Fitting a nanobody to a two-component response regulator

A surface that mixes charged and nonpolar groups poses two problems at once: a binder must cover the greasy side chains while compensating nearby charges for the water they lose. The site on this two-component response regulator was such a surface, with acidic residues and leucines sharing a helix beside a loop bearing proline, phenylalanine and lysine.

Target sequence: MKILIVDDESLIRELILQIIDELEDMDIETIEACDGVEGLELIKKEKPDIVLLDIMMPKMSGFEICRILQKEPPSWDMKVVMLTAKGQEIDKQTAKELGVKWYITKPFKIDDIIKLLKELTEVH

Starting nanobody: EVQLVESGGGLVQAGGSLRLFCAASGFTSSIRLTAWLRQAPGKRREWVAYITRRGKIKYADSVRDRFTISRDNAKNTVSLQMNSLKPEDTAIYFCAALTLEKRPIDGDLDYFDHWGQGTQVTVSS

Predicted starting complex, target first:
Amino acid sequence: MKILIVDDESLIRELILQIIDELEDMDIETIEACDGVEGLELIKKEKPDIVLLDIMMPKMSGFEICRILQKEPPSWDMKVVMLTAKGQEIDKQTAKELGVKWYITKPFKIDDIIKLLKELTEVH
Amino acid sequence: EVQLVESGGGLVQAGGSLRLFCAASGFTSSIRLTAWLRQAPGKRREWVAYITRRGKIKYADSVRDRFTISRDNAKNTVSLQMNSLKPEDTAIYFCAALTLEKRPIDGDLDYFDHWGQGTQVTVSS
Repeated sequence: MKILIVDDESLIRELILQIIDELEDMDIETIEACDGVEGLELIKKEKPDIVLLDIMMPKMSGFEICRILQKEPPSWDMKVVMLTAKGQEIDKQTAKELGVKWYITKPFKIDDIIKLLKELTEVH
Repeated sequence: EVQLVESGGGLVQAGGSLRLFCAASGFTSSIRLTAWLRQAPGKRREWVAYITRRGKIKYADSVRDRFTISRDNAKNTVSLQMNSLKPEDTAIYFCAALTLEKRPIDGDLDYFDHWGQGTQVTVSS
């Protein structure tokens, strides 16, 4: 299982990594990107199973990445989880257009992250 | 329960150095990450440096190459060596820890679940 974390804040990425470490029985490899351009490059290069994707980043936003992925979908079953801020609610139409099914709101509720990652890693 | 106590703050001239100490007590094996944060007057609290249980270290850009975080596991202390200090480094410095032990049923959880009292650092011109 390979998870890519795309967020320009290193402390946020580290928090997520410590939470993923709680899932020690799930052989998880993690990769980090500090901006949207690096994130998109690593999606293509590393072919992650799950992407935790921040919306507001330098160079390329999370929305822009989702639009690119809609036009050029990955050949593997990649799940995207958007990391949203309070007040950045994604309406139902925008979520449908971007193909986004999962969200976590900052500041994180640690249990929500753990529950979601367990659900996503237990699929088939 | 984890408890954190900071020490080593004080007044120093610009260009000088200080070393801050964060002593941890209680169930310290639960600490996954220890950070130094600071809050200048009228500003938001910001992280400065952190060290993980596995030894990964990160610095904020504003202090890179001037500050060094280190850990002494035998003494359960994390220290922050601050060199080439500038007036803009003046702040209350806080030690904080992430343990992931709290799982509130119905509320938001701060990323850091344990905090020290803070120690004042003042850099004069």

All structures and effects on binding were computed, and none was measured. Numbering runs sequentially along each chain, without an antibody scheme. Every edit was made in the binder, and each design was built on and compared with the working design, the best so far.

The first design made D108→P in CDR3, where the aspartate had no steady contact with the target. The edit was expected to help and entered the working design. Proline found no steady partner either, and binder W47 left target L11, so the contacts did not explain the gain. Proline may have restrained the loop in a useful shape.

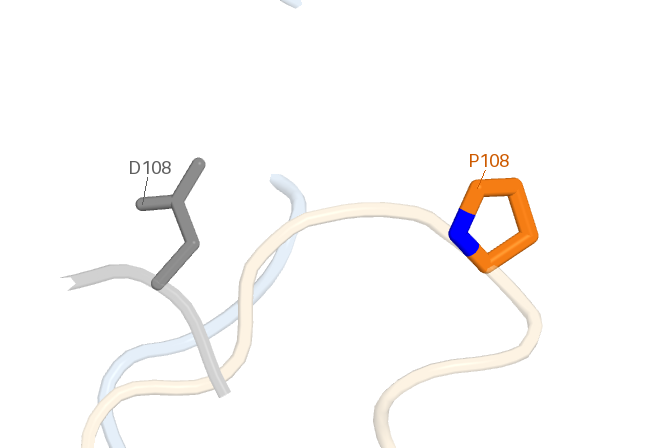
D108→P, with the old binder laid onto the new pose and no target residue near enough to draw; close-ups show old side chains gray, new ones orange and target residues blue. In every panel, a dashed line is a polar contact in that particular model; the text follows the consensus of the predictions, so the two can differ.

L33→G in CDR1 came with Y50→W in CDR2. Both old residues lay against target E14, and the tyrosine also touched target L11 and hydrogen-bonded to E14 and the S10 backbone. The pair was expected to hurt badly. No reliable pose emerged, leaving it unclear whether the lost leucine, the bulkier ring or both were responsible.

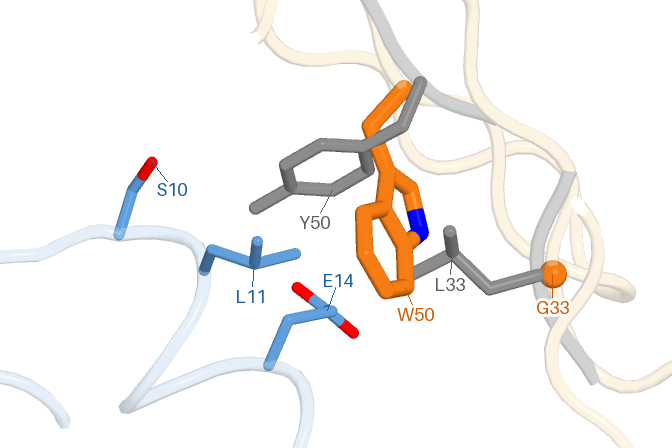
L33→G and Y50→W, laid onto the earlier pose beside target S10, L11 and E14.

I105→L and G107→I changed CDR3 residues that rested on target I110 and grazed target P107, respectively. Together they were expected to hurt. The leucine held no steady contact, the new isoleucine only brushed target K109, and the pose shifted, with binder R54 losing its salt bridge to target D21. Altered branching or the loss of a flexible glycine may have reshaped the loop.

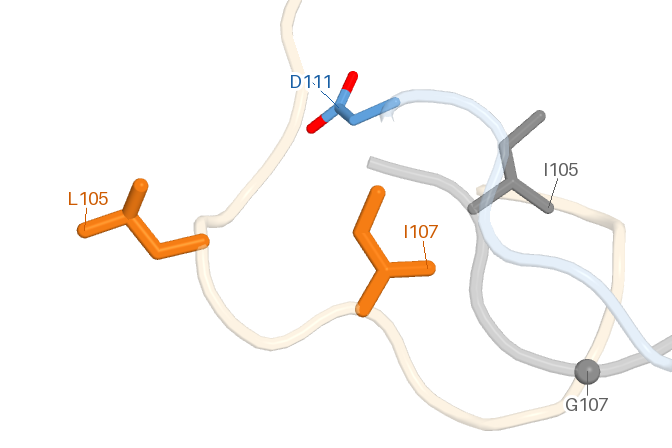
I105→L and G107→I near target D111, with the old binder laid onto the new pose.

T52→Q replaced a CDR2 threonine lying against target E14, while D106→W replaced a CDR3 aspartate that skimmed target K86 and P107. These edits were expected to hurt and were dropped. Glutamine hydrogen-bonded to E14 and tryptophan covered P107, but packing was lost between binder K56 and target E14, and between binder Y111 and target L15. Those losses may have outweighed the gains.

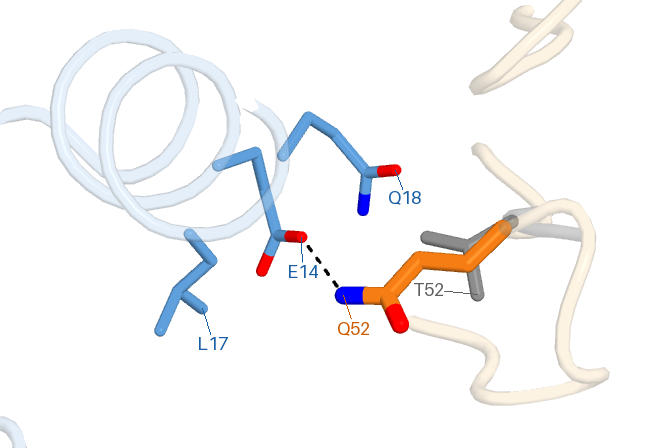
T52→Q with target E14, L17 and Q18.

T52→R changed the same threonine beside target E14, this time alone. It was expected to hurt severely. Arginine formed a salt bridge with E14, but binder K56 lost its own bridge to that residue, and binder R32 lost one to target D21. The long side chain probably displaced an established partner, which shows why a new salt bridge need not be a net gain.

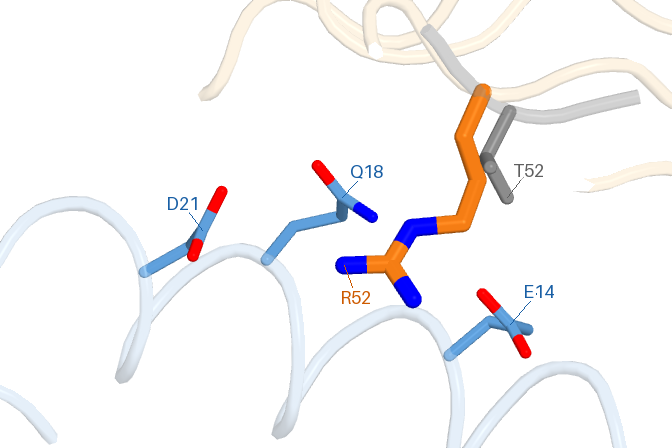
T52→R with target E14, Q18 and D21.

Another design paired T52→Y, at that E14 contact, with L100→I, at a CDR3 leucine touching target Q18, I19, E22 and I110. The combination was expected to hurt greatly. It gave no dependable pose to interpret, though crowding at binder position 52 would fit the glutamine and arginine results.

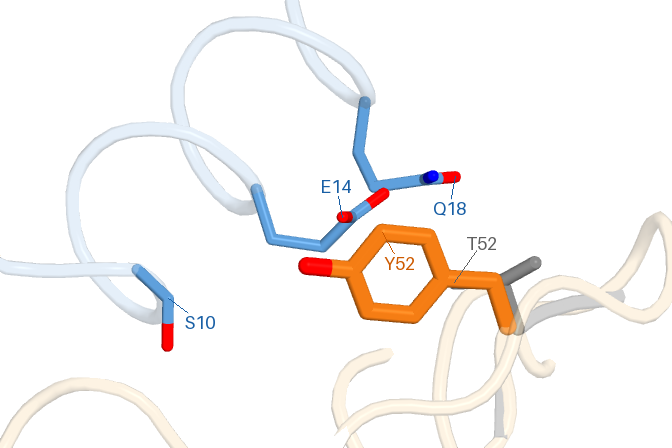
T52→Y, laid onto the earlier pose beside target S10, E14 and Q18.

K56→R exchanged the CDR2 lysine that formed salt bridges with target E14 and E32. Little change was expected, and lysine stayed. Arginine kept both bridges, although binder R32 lost its bridge to target D21. Either positive side chain seemed able to serve these two acids.

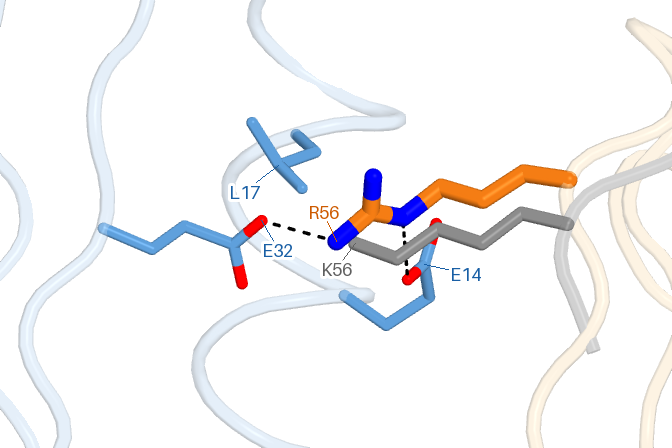
K56→R with target E14, L17 and E32.

D106→Q and Y111→I altered the CDR3 aspartate near target K86 and P107 and the tyrosine lying on target I12 and L15. The edits were expected to help, and both were carried forward. Glutamine settled against P107, and isoleucine against target L11 and L15. Elsewhere, binder W47 regained L11, binder K102 formed a salt bridge with target D111, and binder I105 made a backbone hydrogen bond to target F108. A compact aliphatic group may have suited the two leucines, but neither edit was tested alone.

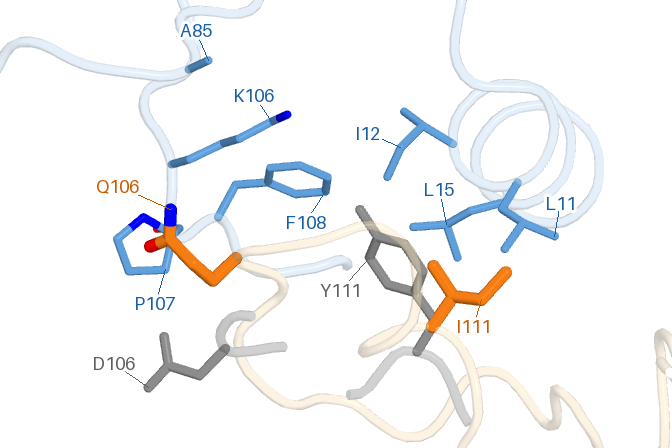
D106→Q and Y111→I with target L11, I12, L15, P107, F108 and neighbors.

Q106→E put a charge on the new glutamine's contact with target P107. It was expected neither to help nor to hurt, so glutamine remained. Glutamate packed in the same place, suggesting that this contact depended little on charge.

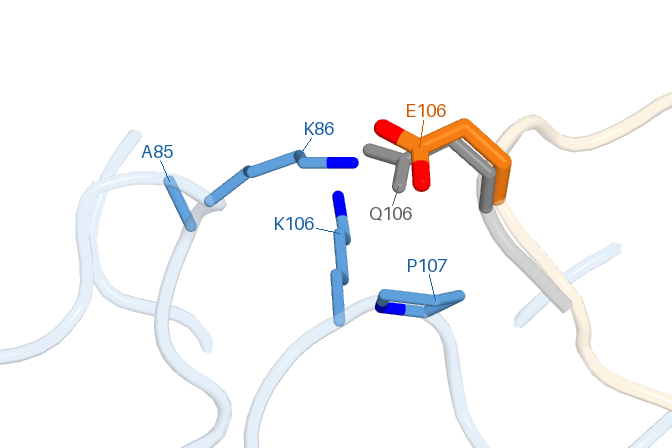
Q106→E with target A85, K86, K106 and P107.

K102→D reversed the CDR3 charge paired with target D111, and P104→E replaced a proline that lightly touched target P107 and F108. Expected to help, both edits joined the working design. The aspartate lay against target K109 and D111 and hydrogen-bonded to the backbone of I110 and D111, while the glutamate met target P107 and K109. Binder R103 also gained a backbone hydrogen bond with target I110. These bonds, with acids placed near a lysine, plausibly outweighed the repulsion between binder D102 and target D111, although the two edits' shares could not be separated.

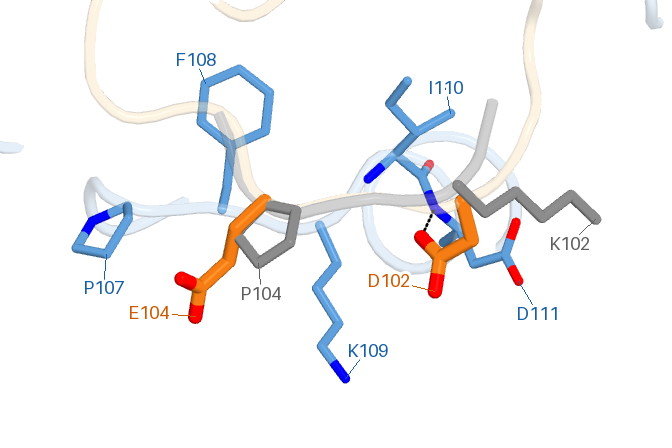
K102→D and P104→E along target P107, F108, K109, I110 and D111.

Q106→D returned aspartate to the position resting on target P107. No real difference was expected, and glutamine was retained. Aspartate now packed against P107 too. This tolerance suggested that the earlier paired gain owed more to Y111→I.

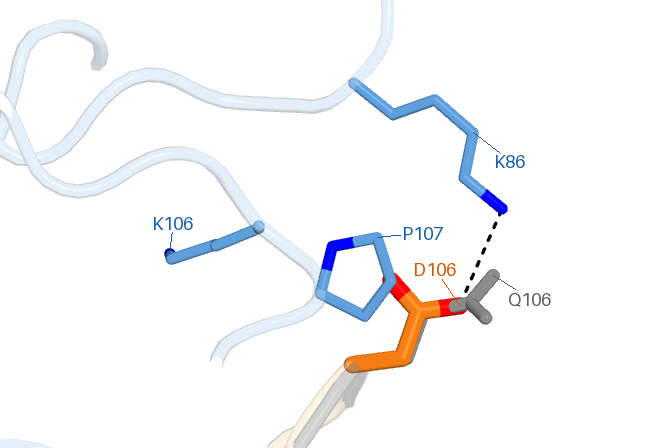
Q106→D with target K86, K106 and P107.

T52→V swapped the hydroxyl of the threonine on target E14 for a methyl group. Predicted binding stayed about level, and the edit was not adopted. Valine only grazed target E14 and Q18. Set beside the larger replacements, it implied that small size mattered more here than hydrogen bonding.

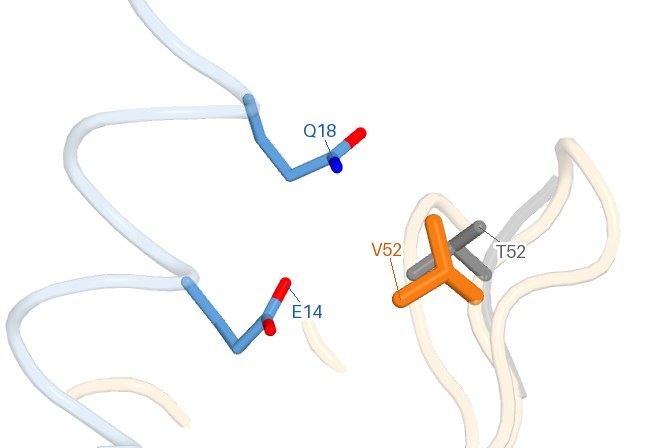
T52→V with target E14 and Q18.

R32→D reversed a CDR1 arginine that touched target Q18 and bridged to D21 and E22. It came with I105→F, at an isoleucine nestled against target L15, F108 and I110. The pair was expected to hurt. Phenylalanine preserved those contacts and the backbone bond, but aspartate lost both salt bridges and faced the like charge of E22. Charge reversal was the likelier cause, though binder R103 also lost its hold on target I110.

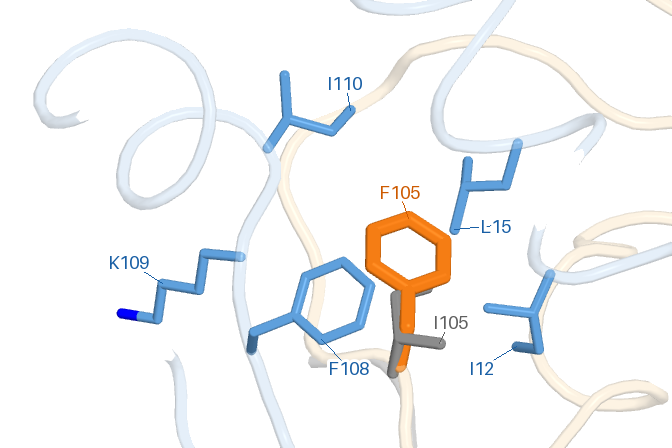
I105→F with target I12, L15, F108, K109 and I110.

R32→F removed the same bridging arginine, while L100→I changed the leucine on target Q18, I19 and E22. These edits too were expected to hurt. Phenylalanine lay against Q18 and E22 without pairing any charge, and isoleucine reached only Q18. Binder R53 took over bridges to target D21 and E22, apparently without making up for the combined losses.

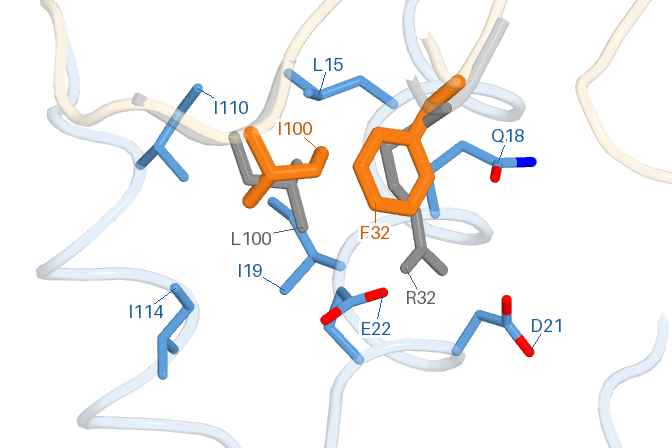
R32→F and L100→I with target Q18, I19, D21, E22 and neighbors.

L33→F enlarged the leucine on target E14, and R103→S shortened the CDR3 arginine that held target I110 through packing and a backbone bond. The expected effect was to hurt binding. Phenylalanine reached target L11 as well as E14, but serine kept only glancing contacts and lost the backbone bond. Binder R32 also lost its bridge to target D21. Either crowding near the helix or a looser CDR3 could have been responsible.

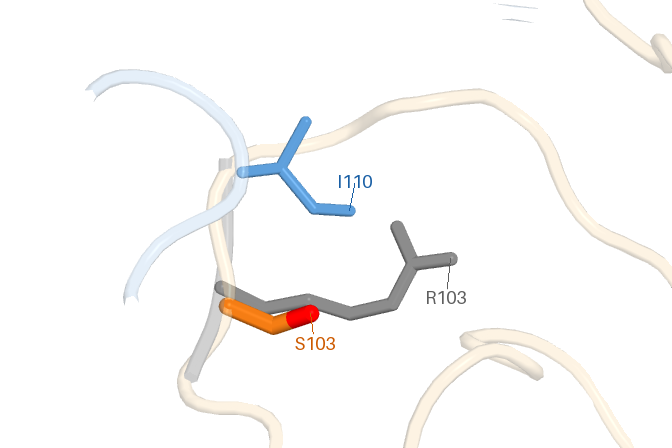
R103→S with target I110.

L33→V trimmed the leucine on target E14, and D102→Q neutralized the aspartate bonded to the backbone of target I110 and D111. The pair was expected to make little difference and was not kept. Valine touched target Q18 instead, and glutamine preserved both backbone bonds without the charge repulsion. Hydrogen bonding therefore seemed more important at binder position 102 than negative charge.

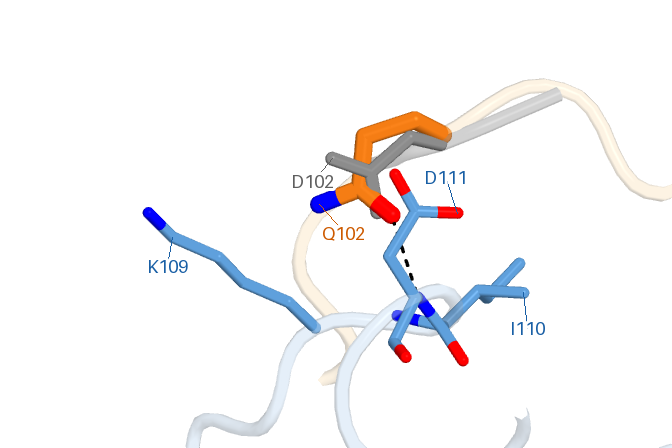
D102→Q with target K109, I110 and D111.

E104→D shortened the glutamate lying across target P107 and K109. Binding was expected to be essentially unchanged, so glutamate stayed. Aspartate traded that packing for a salt bridge with K109, apparently an even exchange.

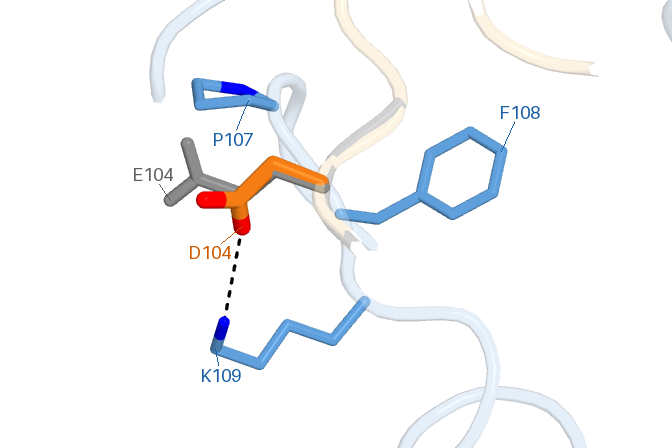
E104→D with target P107, F108 and K109.

The best design carried K102→D, P104→E, D106→Q, D108→P and Y111→I, all in CDR3. Together they were expected to help greatly relative to the start, and the interface was modelled with confidence.

Final nanobody: EVQLVESGGGLVQAGGSLRLFCAASGFTSSIRLTAWLRQAPGKRREWVAYITRRGKIKYADSVRDRFTISRDNAKNTVSLQMNSLKPEDTAIYFCAALTLEDREIQGPLDIFDHWGQGTQVTVSS

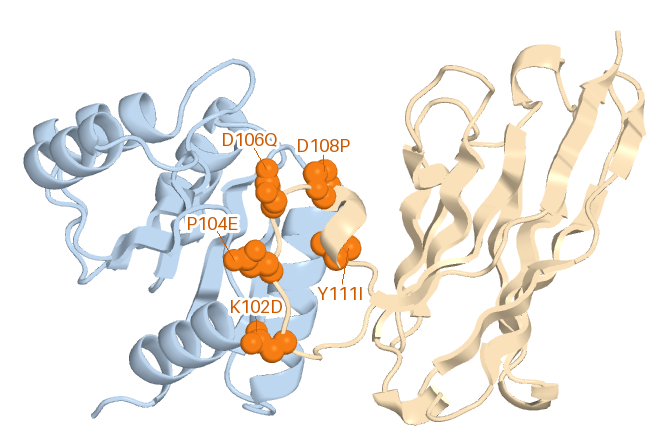
The final complex, with the target pale blue, the binder pale orange and side chains that differ from the start as orange spheres.

Along the target's acidic surface, the predictions favored positive binder residues: R32 facing D21 and E22, R54 facing D21, and lysine or arginine at 56 between E14 and E32. Beside target E14 they favored a small threonine or valine at binder position 52, with Y50 supplying hydrogen bonds. Binder W47, L98, P108, I111 and F112 provided nonpolar cover around target L11 and L15, and binder L100 reached target I19.

Along target P107 to D111, the predictions favored a CDR3 that bonded to the backbone, using aspartate or glutamine at binder position 102 and the main chains of R103 and I105. Either acid suited binder position 104, and 106 accepted glutamine, glutamate or aspartate. They most clearly disfavored a long or bulky residue at 52. On the weaker evidence of paired edits, they also argued against removing R32 or R103, combining glycine at 33 with tryptophan at 50, or disturbing L100, I105 and G107.